# Side-chain swaps in a minibinder against a Clp protease subunit

A phenylalanine on a loop of the target was the landmark of this site, with helices bearing a mix of greasy and charged side chains nearby. The target was the ATP-dependent Clp protease proteolytic subunit from the Patescibacteria group, and the binder was a 63-residue minibinder.

Target sequence: MEEQWYTITGGIDINTAHNLITYVNGQIYGSNIKKLKIILSSNGGDVDSAIRIYSYLKALSIEIETIAISQIDSAANIIYTAGSKRIAIKGCRFFLHEGTFTNGSQTATLHVHEEALAIFKELMKKHVGILSKEIGKKEEEIGKLLQESTILTAEKAKELGLVHEILEKLPLTKQTS

Starting binder: GQNMSLKELIKYLADKTLKGEKVSKKYFKKVIEAFFEAYAVDIEYLRKKLSDEEFEVVKEILQ

The two are predicted to dock like this:
């Protein structure tokens, strides 16, 4: 069974999503890969982009494994949970906290503010819902973890169900064409 | 505009209210309700996160 790996580091934005999708399309539909390992180390970023990546990966018919190293902060946890197998390298931290949005201009109408709020509310509901589903905890528990700005060791993240396995070394094989 | 979490926005609007600044009560109420709905938390959670004065404002908005 052929496998490939891809690395996401740093902030998450629309380019992060575009680059991943472009790469994976080229690998999956240009070769006979059955498994994708995603090494992830990220300080978070745009929740919309993280959900886009998650949704894309879940829509693939190949096995997705996510491997956390160093830090998985904020929106990056959404991407991490796309892995049906979730590995953390020893020493990795996981940071769960609430998202942010741009409130409208101080001079904008009430209608503009309400529209921005409605969109953001739905994004946060999706954020909580994805983590709840993938970790296997009630939305109330996930919501509180996000609101409390919870920092987890890899060991605590495993106890929660976020991490499946902790390793000391990257579980990668040499790539083959 | 400002880049804030829903909890930060609640605190910001409460503090503006305490300073006597103009705040849309309709909008403020929607923000509080969005916070509860999005994060599956309730008003008791907010009690822990706000000053006593800020919390009294939130209670008045929700009435």
């Amino acid at each position: 069974m052929e496998e490939q790996w891809y690395t996401i580091t740093g902030g998450i934005d629309i380019n992060t999503a575009h680059n991943l999708i472009t790469y994976v399309n080229g690998q999956i539909y240009g070769s006979n890969i059955k498994k994708l390992k995603i090494i992830l180390s990220s300080n978070g970023g745009d929740v919309d982009s993280a959900i886009r990546i998650y949704s894309y990966l879940k829509a693939l018919s190949i096995e997705i494994e996510t491997i956390a190293i160093s830090q998985i902060d904020s929106a990056a946890n959404i991407i991490y949970t796309a892995g049906s197998k979730r590995i953390a390298i020893k020493g990795c931290r996981f940071f769960l906290h609430e998202g942010t949005f741009t409130n409208g201009s101080q001079t904008a109408t009430l209608h503009v503010h309400e529209e921005a709020l409605a969109i953001f509310k739905e994004l946060m509901k999706k954020h909580v819902g994805i983590l709840s589903k993938e970790i296997g905890k009630k939305e109330e528990e996930i919501g509180k973890l996000l609101q409390e700005s919870t920092i987890l060791t890899a060991e605590k993240a495993k106890e929660l169900g976020l991490v499946h396995e902790i390793l000391e070394k990257l579980p990668l094989t040499k790539q083959t064409s | 505009g400002q880049n804030m979490s829903l909890k930060e926005l609640i605190k910001y609007l409460a503090d503006k209210t305490l300073k006597g600044e103009k705040v849309s009560k309709k909008y403020f109420k929607k923000v509080i309700e969005a916070f509860f709905e999005a994060y599956a938390v309730d008003i008791e959670y907010l009690r822990k996160k706000l000053s006593d004065e800020e919390f009294e404002v939130v209670k008045e908005i929700l009435q």

Every structure and outcome here was computed, not measured.

At the start, the binder's N-terminal loop made backbone hydrogen bonds to target Phe101 and Asn103. Its second helix lay along the target helix carrying Glu114, Leu117 and Lys121, and its third reached target Gln147 and Glu148. Each candidate was built on the baseline, the best design so far, and compared with it.

## Leu6Ile, Glu37Pro and Tyr39His

Binder Leu6 rested on target Phe101 and Phe120, while Glu37 formed salt bridges with target Lys121 and Lys125. Tyr39 sat among target Glu98, Met124, Val128, Gly143, Leu146 and Gln147, hydrogen bonding to the Gly99 backbone.

One would expect this candidate to bind far more weakly than the baseline. No reliable pose emerged. Proline probably disrupted the helix besides removing a charge, and histidine may have underfilled the tyrosine's pocket, but no single swap could be blamed.

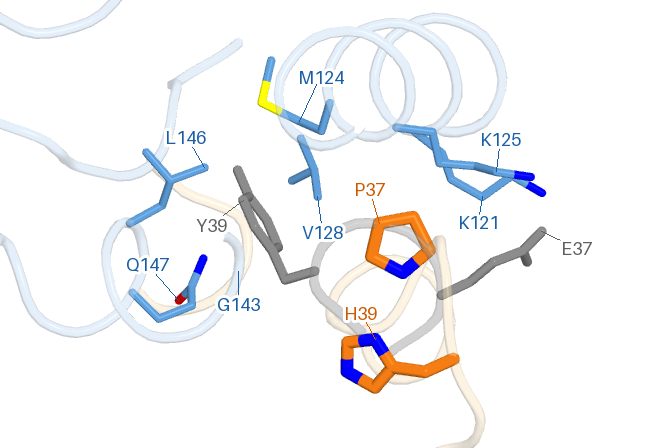
Tyr39His and Glu37Pro laid onto the earlier pose near target Lys121, Met124, Lys125 and Gln147, with old side chains gray, new ones orange and target residues blue. Only one of the repeated predictions is pictured each time, with dashes for its possible hydrogen bonds; some don't hold up in repeat predictions, and the text doesn't count them.

## Leu9Lys

Leu9, in the binder's first helix, lay against target Phe101. Here's the deal with lysine there: predicted binding was far worse. The complex could not be placed with confidence, plausibly because a charge was costly in this greasy spot.

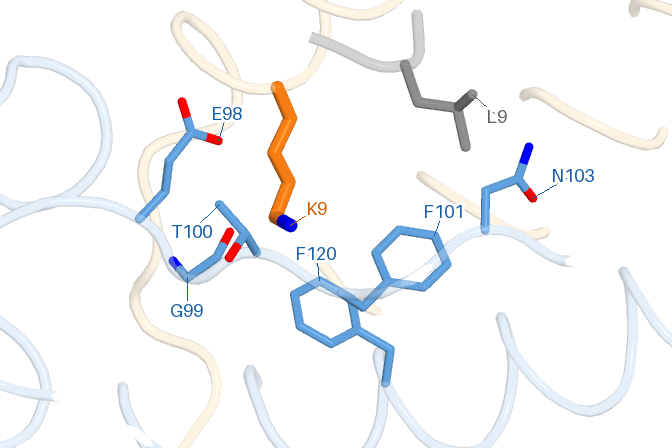
Leu9Lys laid onto the earlier pose near target Phe101, Asn103 and Phe120.

## Tyr39Trp

Binder Tyr39 occupied the pocket around target Met124, Val128 and Leu146. The predicted effect of tryptophan was neutral, so the baseline stayed.

The larger ring touched the same neighbors but lacked the Gly99 hydrogen bond. Elsewhere, binder Tyr45 gained contact with target Lys144, while a few contacts faded, including binder Ala40 with target Glu140. Filling the pocket apparently mattered more than that particular hydrogen bond.

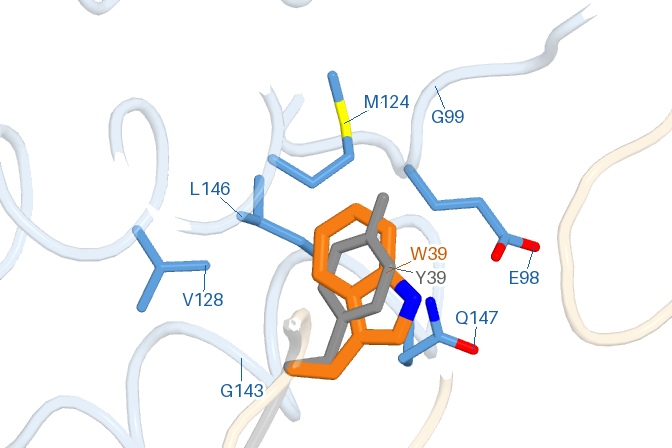
Tyr39Trp among target Gly99, Met124, Val128, Leu146 and Gln147.

## Gly1Ser, Lys26Arg and Lys49Phe

Binder Gly1 only brushed the target loop from Thr102 to Ser105. Lys26, in the second helix, paired with target Glu114, and Lys49, in the third, grazed target Glu148.

This candidate was predicted to bind more strongly and became the baseline. Ser1 settled against target Gly104, Arg26 kept the salt bridge, and Phe49 just reached target Gln147. Binder Lys48 also gained a salt bridge to target Glu148. That pairing may have helped, but the swaps' contributions could not be separated.

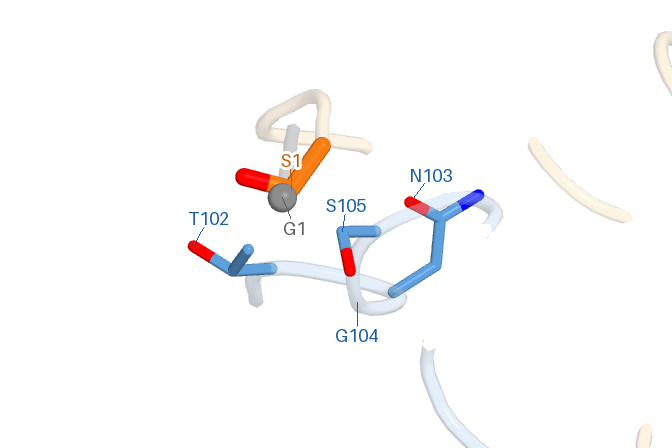
Gly1Ser beside target Thr102, Asn103, Gly104 and Ser105.

## Tyr27Ile

Tyr27, in the binder's second helix, covered target Leu110, His113, Glu114 and Leu117. With isoleucine, predicted binding went down.

Ile27 touched only target Val112 and Glu114. The surroundings shifted too: binder Tyr12 met target Leu110 as Ser24 left it, and binder Leu9 reached target Val112. A short, branched side chain probably could not span the ring's broad patch.

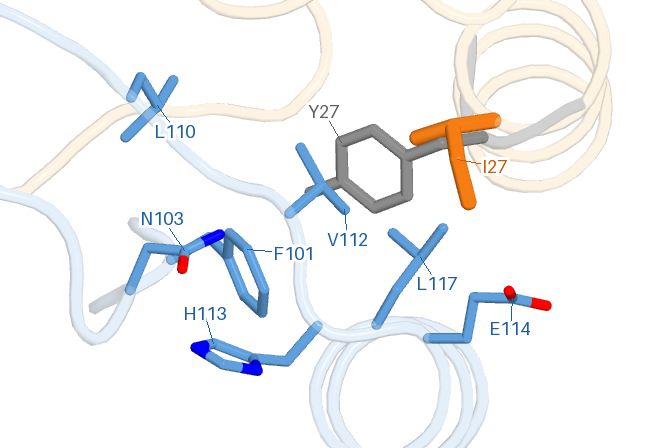
Tyr27Ile near target Leu110, Val112, His113, Glu114 and Leu117.

## Leu9Gln, Tyr39His and Ala40Asp

Binder Leu9 touched target Phe101, Tyr39 filled its pocket, and Ala40, in the following loop, sat against target Glu139 and Glu140.

One would expect much weaker binding from this candidate, which gave no dependable pose. Aspartate beside two glutamates likely brought repulsion, and the other swaps made hydrophobic contacts more polar. Any of them could have contributed.

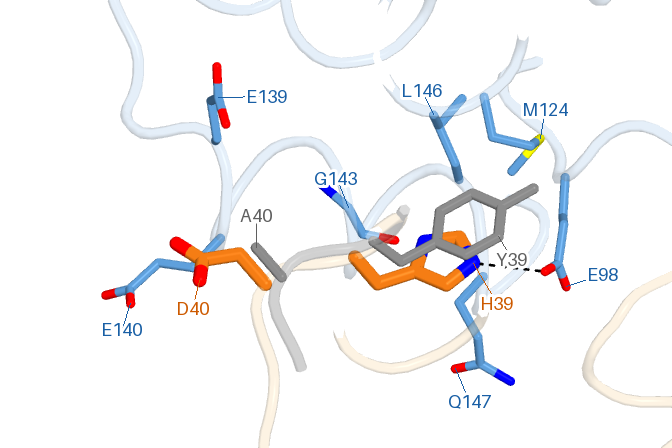
Tyr39His and Ala40Asp near target Met124, Glu139, Glu140 and Leu146.

## Ala34Tyr

Ala34, in the binder's second helix, contacted target Leu117 and Lys121. With tyrosine, modelled binding was about the same, and the swap was not kept.

Tyr34 added target Ala118, while binder Leu6 lost touch with target Phe101. There was evidently room for a ring, though the gain and loss may have cancelled.

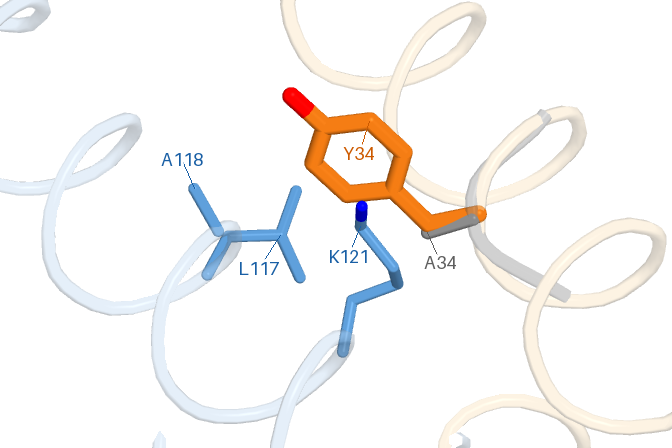
Ala34Tyr against target Leu117, Ala118 and Lys121.

## Tyr45Phe

In the baseline, Tyr45 of the binder's third helix leaned on target Lys144 and Gln147. The predicted effect of removing its hydroxyl was positive, and the swap was carried forward.

Phe45 kept both contacts and added target Glu148. The hydroxyl had no hydrogen bond to the target in that baseline, so a plain ring perhaps fitted better against the carbon portions of these long side chains.

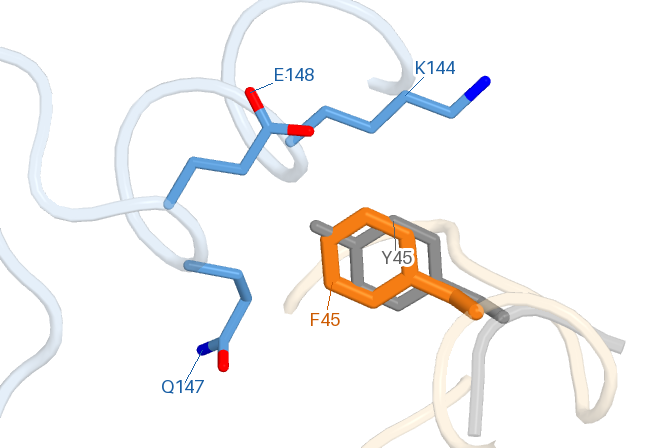
Tyr45Phe beside target Lys144, Gln147 and Glu148.

## Glu60Lys

Glu60, in the binder's fourth helix, had no consistent contact with the target. The lysine candidate was computed to bind about as strongly as the baseline, which remained in place. Lys60 also stayed clear of the target, which probably explained why reversing the charge mattered so little.

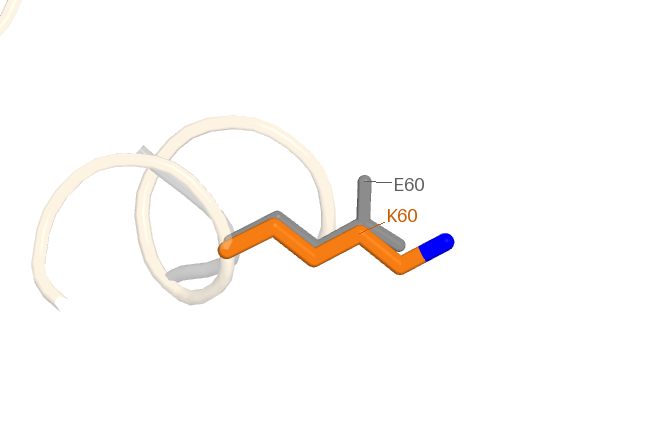
Glu60Lys, with no target residue near enough to draw.

## Ile43Leu

Ile43, in the binder's third helix, likewise made no lasting target contact. Predicted binding went up with leucine, making this the new baseline.

Leu43 made no steady contact either, so the interface did not explain the gain. Leucine generally suits helices better than isoleucine and may have steadied the binder's fold.

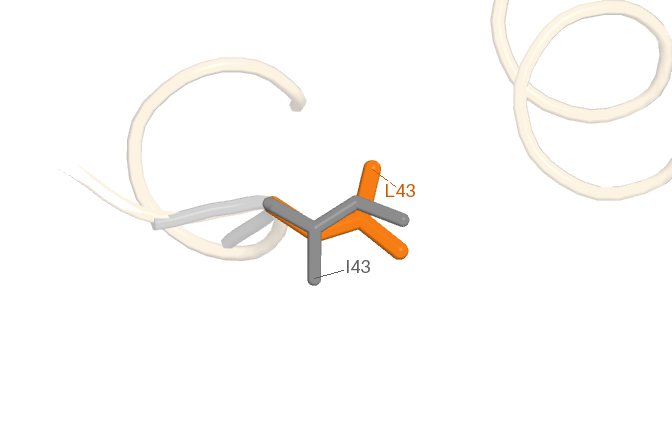
Ile43Leu, with no target residue within drawing range.

## Leu9Met

Binder Leu9 still rested on target Phe101. One would expect the methionine candidate to bind about as tightly, and leucine was retained.

Met9 lay against target Asn103 instead. Considered alongside lysine, this suggested that staying nonpolar mattered more than the exact contact.

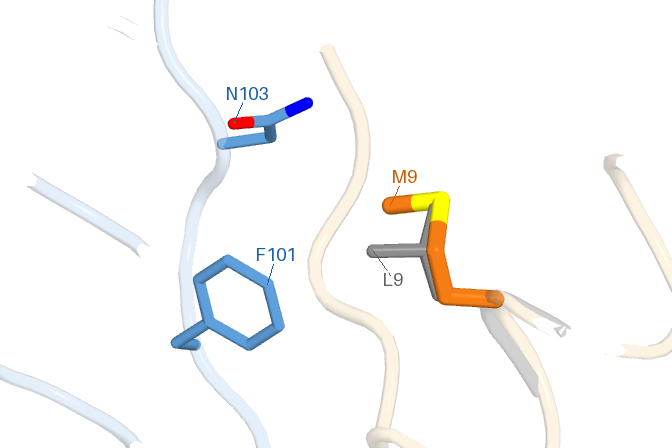
Leu9Met near target Phe101 and Asn103.

## Lys7Tyr

Lys7, in the binder's first helix, formed a salt bridge with target Glu98 and hydrogen bonded to both the backbone and side chain of target Gln147. Tyrosine here made predicted binding worse.

Tyr7 scarcely reached either residue. A rigid, neutral ring presumably could not replace a flexible, charged side chain that linked two parts of the target.

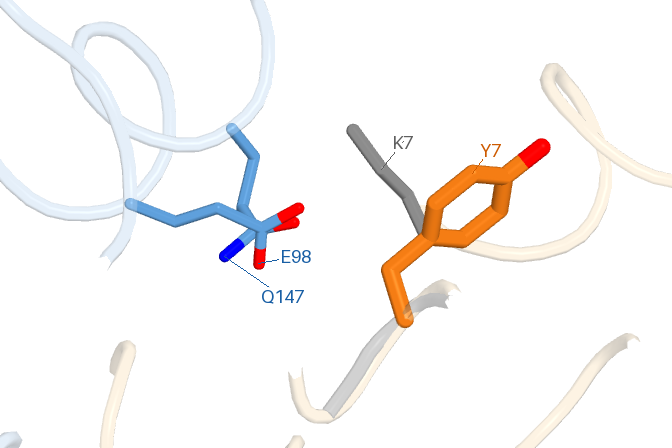
Lys7Tyr near target Glu98 and Gln147.

## Gln2Trp

Gln2, in the binder's N-terminal loop, made a backbone-to-backbone hydrogen bond with target Asn103. The computed effect of tryptophan was neutral, and it was not adopted.

Trp2 preserved that bond and added packing against Asn103. The main chain seemed to do the useful work here.

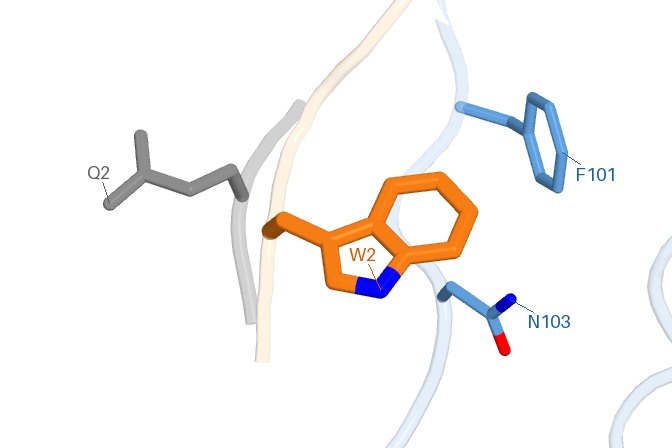
Gln2Trp beside target Phe101 and Asn103.

## Lys48Tyr

Lys48, in the binder's third helix, paired with target Glu148. The tyrosine candidate was predicted to bind more weakly than the baseline.

Tyr48 found no steady partner, and binder Phe45 also lost its contact with Glu148. The salt bridge may have held that glutamate against the ring.

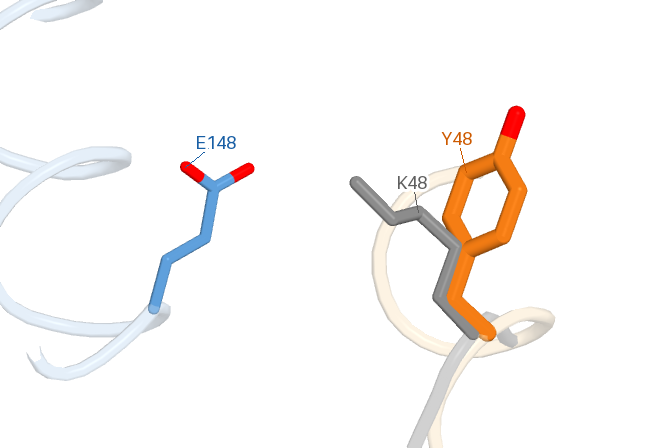
Lys48Tyr near target Glu148.

## Met4Phe, Ala38Ser and Tyr39Gly

Binder Met4 hydrogen bonded to target Phe101 through the backbone, Ala38 touched target Met124, and Tyr39 filled the adjoining pocket. With these swaps, predicted binding fell sharply.

Phe4 kept the backbone bond and added contact with target Asn103. Ser38 stayed on Met124 and hydrogen bonded to target Gln147. Gly39, however, only skimmed target Gly143 and Gln147. The emptied pocket was the likeliest cause, although that swap was never tested alone.

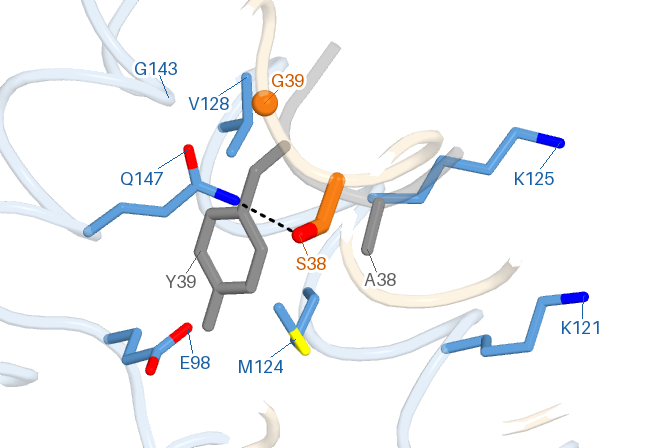
Tyr39Gly and Ala38Ser near target Met124, Val128, Gly143 and Gln147.

## Met4Leu, Glu37Trp and Val41Tyr

Binder Met4 made its backbone bond to target Phe101, and Glu37 bridged target Lys121 and Lys125, despite lying near Glu122. Val41, in a binder loop, grazed target Gly143 and Lys144.

One would expect far weaker binding from this candidate. Leu4 kept the backbone bond, and Tyr41 had no steady contact. Trp37 lay against target Lys121, Glu122 and Lys125, with a backbone hydrogen bond to Lys125, but both salt bridges were gone. Hydrogen bonds around target Glu98 and Gln147 also changed. Losing the charge was a plausible cause, though not an isolated one.

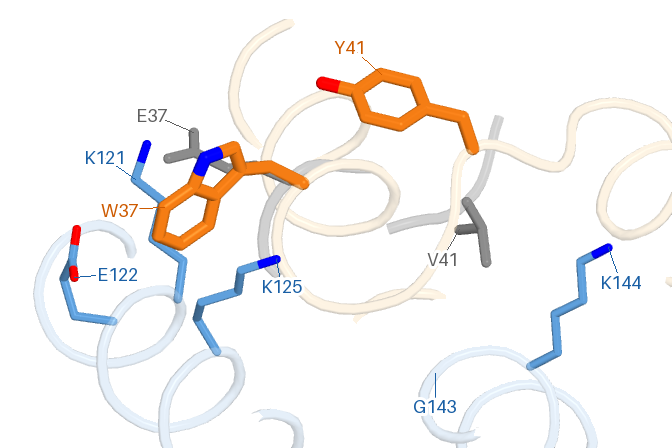
Glu37Trp and Val41Tyr near target Lys121, Glu122, Lys125, Gly143 and Lys144.

## The resulting design

The best design carried Gly1Ser, Lys26Arg, Ile43Leu, Tyr45Phe and Lys49Phe. It was predicted to bind far better than the starting binder, with a confidently modelled interface.

Final binder: SQNMSLKELIKYLADKTLKGEKVSKRYFKKVIEAFFEAYAVDLEFLRKFLSDEEFEVVKEILQ

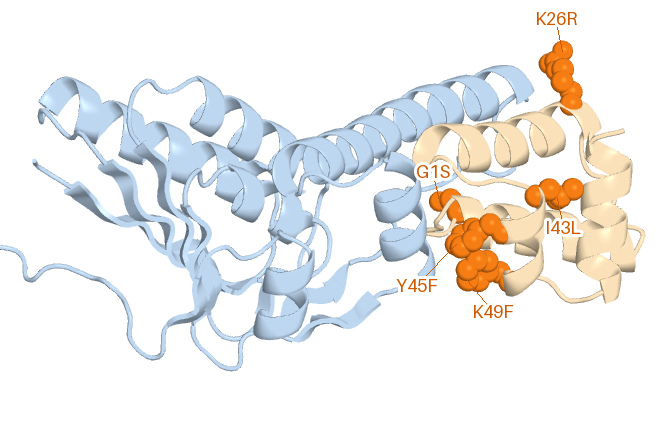
The final complex, with the target pale blue, the binder pale orange and side chains that differ from the start as orange spheres.

## What this target wanted from a binder

The predictions favored a large aromatic at binder position 39, in the pocket lined by target Met124, Val128 and Leu146. They also favored tyrosine over isoleucine at 27, phenylalanine over tyrosine at 45, and a nonpolar residue at 9, near target Phe101. Away from the interface, leucine was preferred at 43.

Among the charges, binder Lys7 and Lys48 had the clearest support, pairing with target Glu98 and Glu148. Binder Glu37 facing the target's two lysines, and positive residues at 26 and 30 facing target Glu114, also looked worth keeping, on less direct evidence. Binder positions 2 and 4 held the target loop through their backbones, and positions 2, 34 and 60 tolerated the substitutions tried.

The predictions argued against placing a charge at binder position 9, shrinking the ring at 27, or trading Lys7 or Lys48 for tyrosine. Histidine or glycine at 39, proline or tryptophan at 37, and aspartate at 40 also looked risky, though each appeared only alongside other swaps.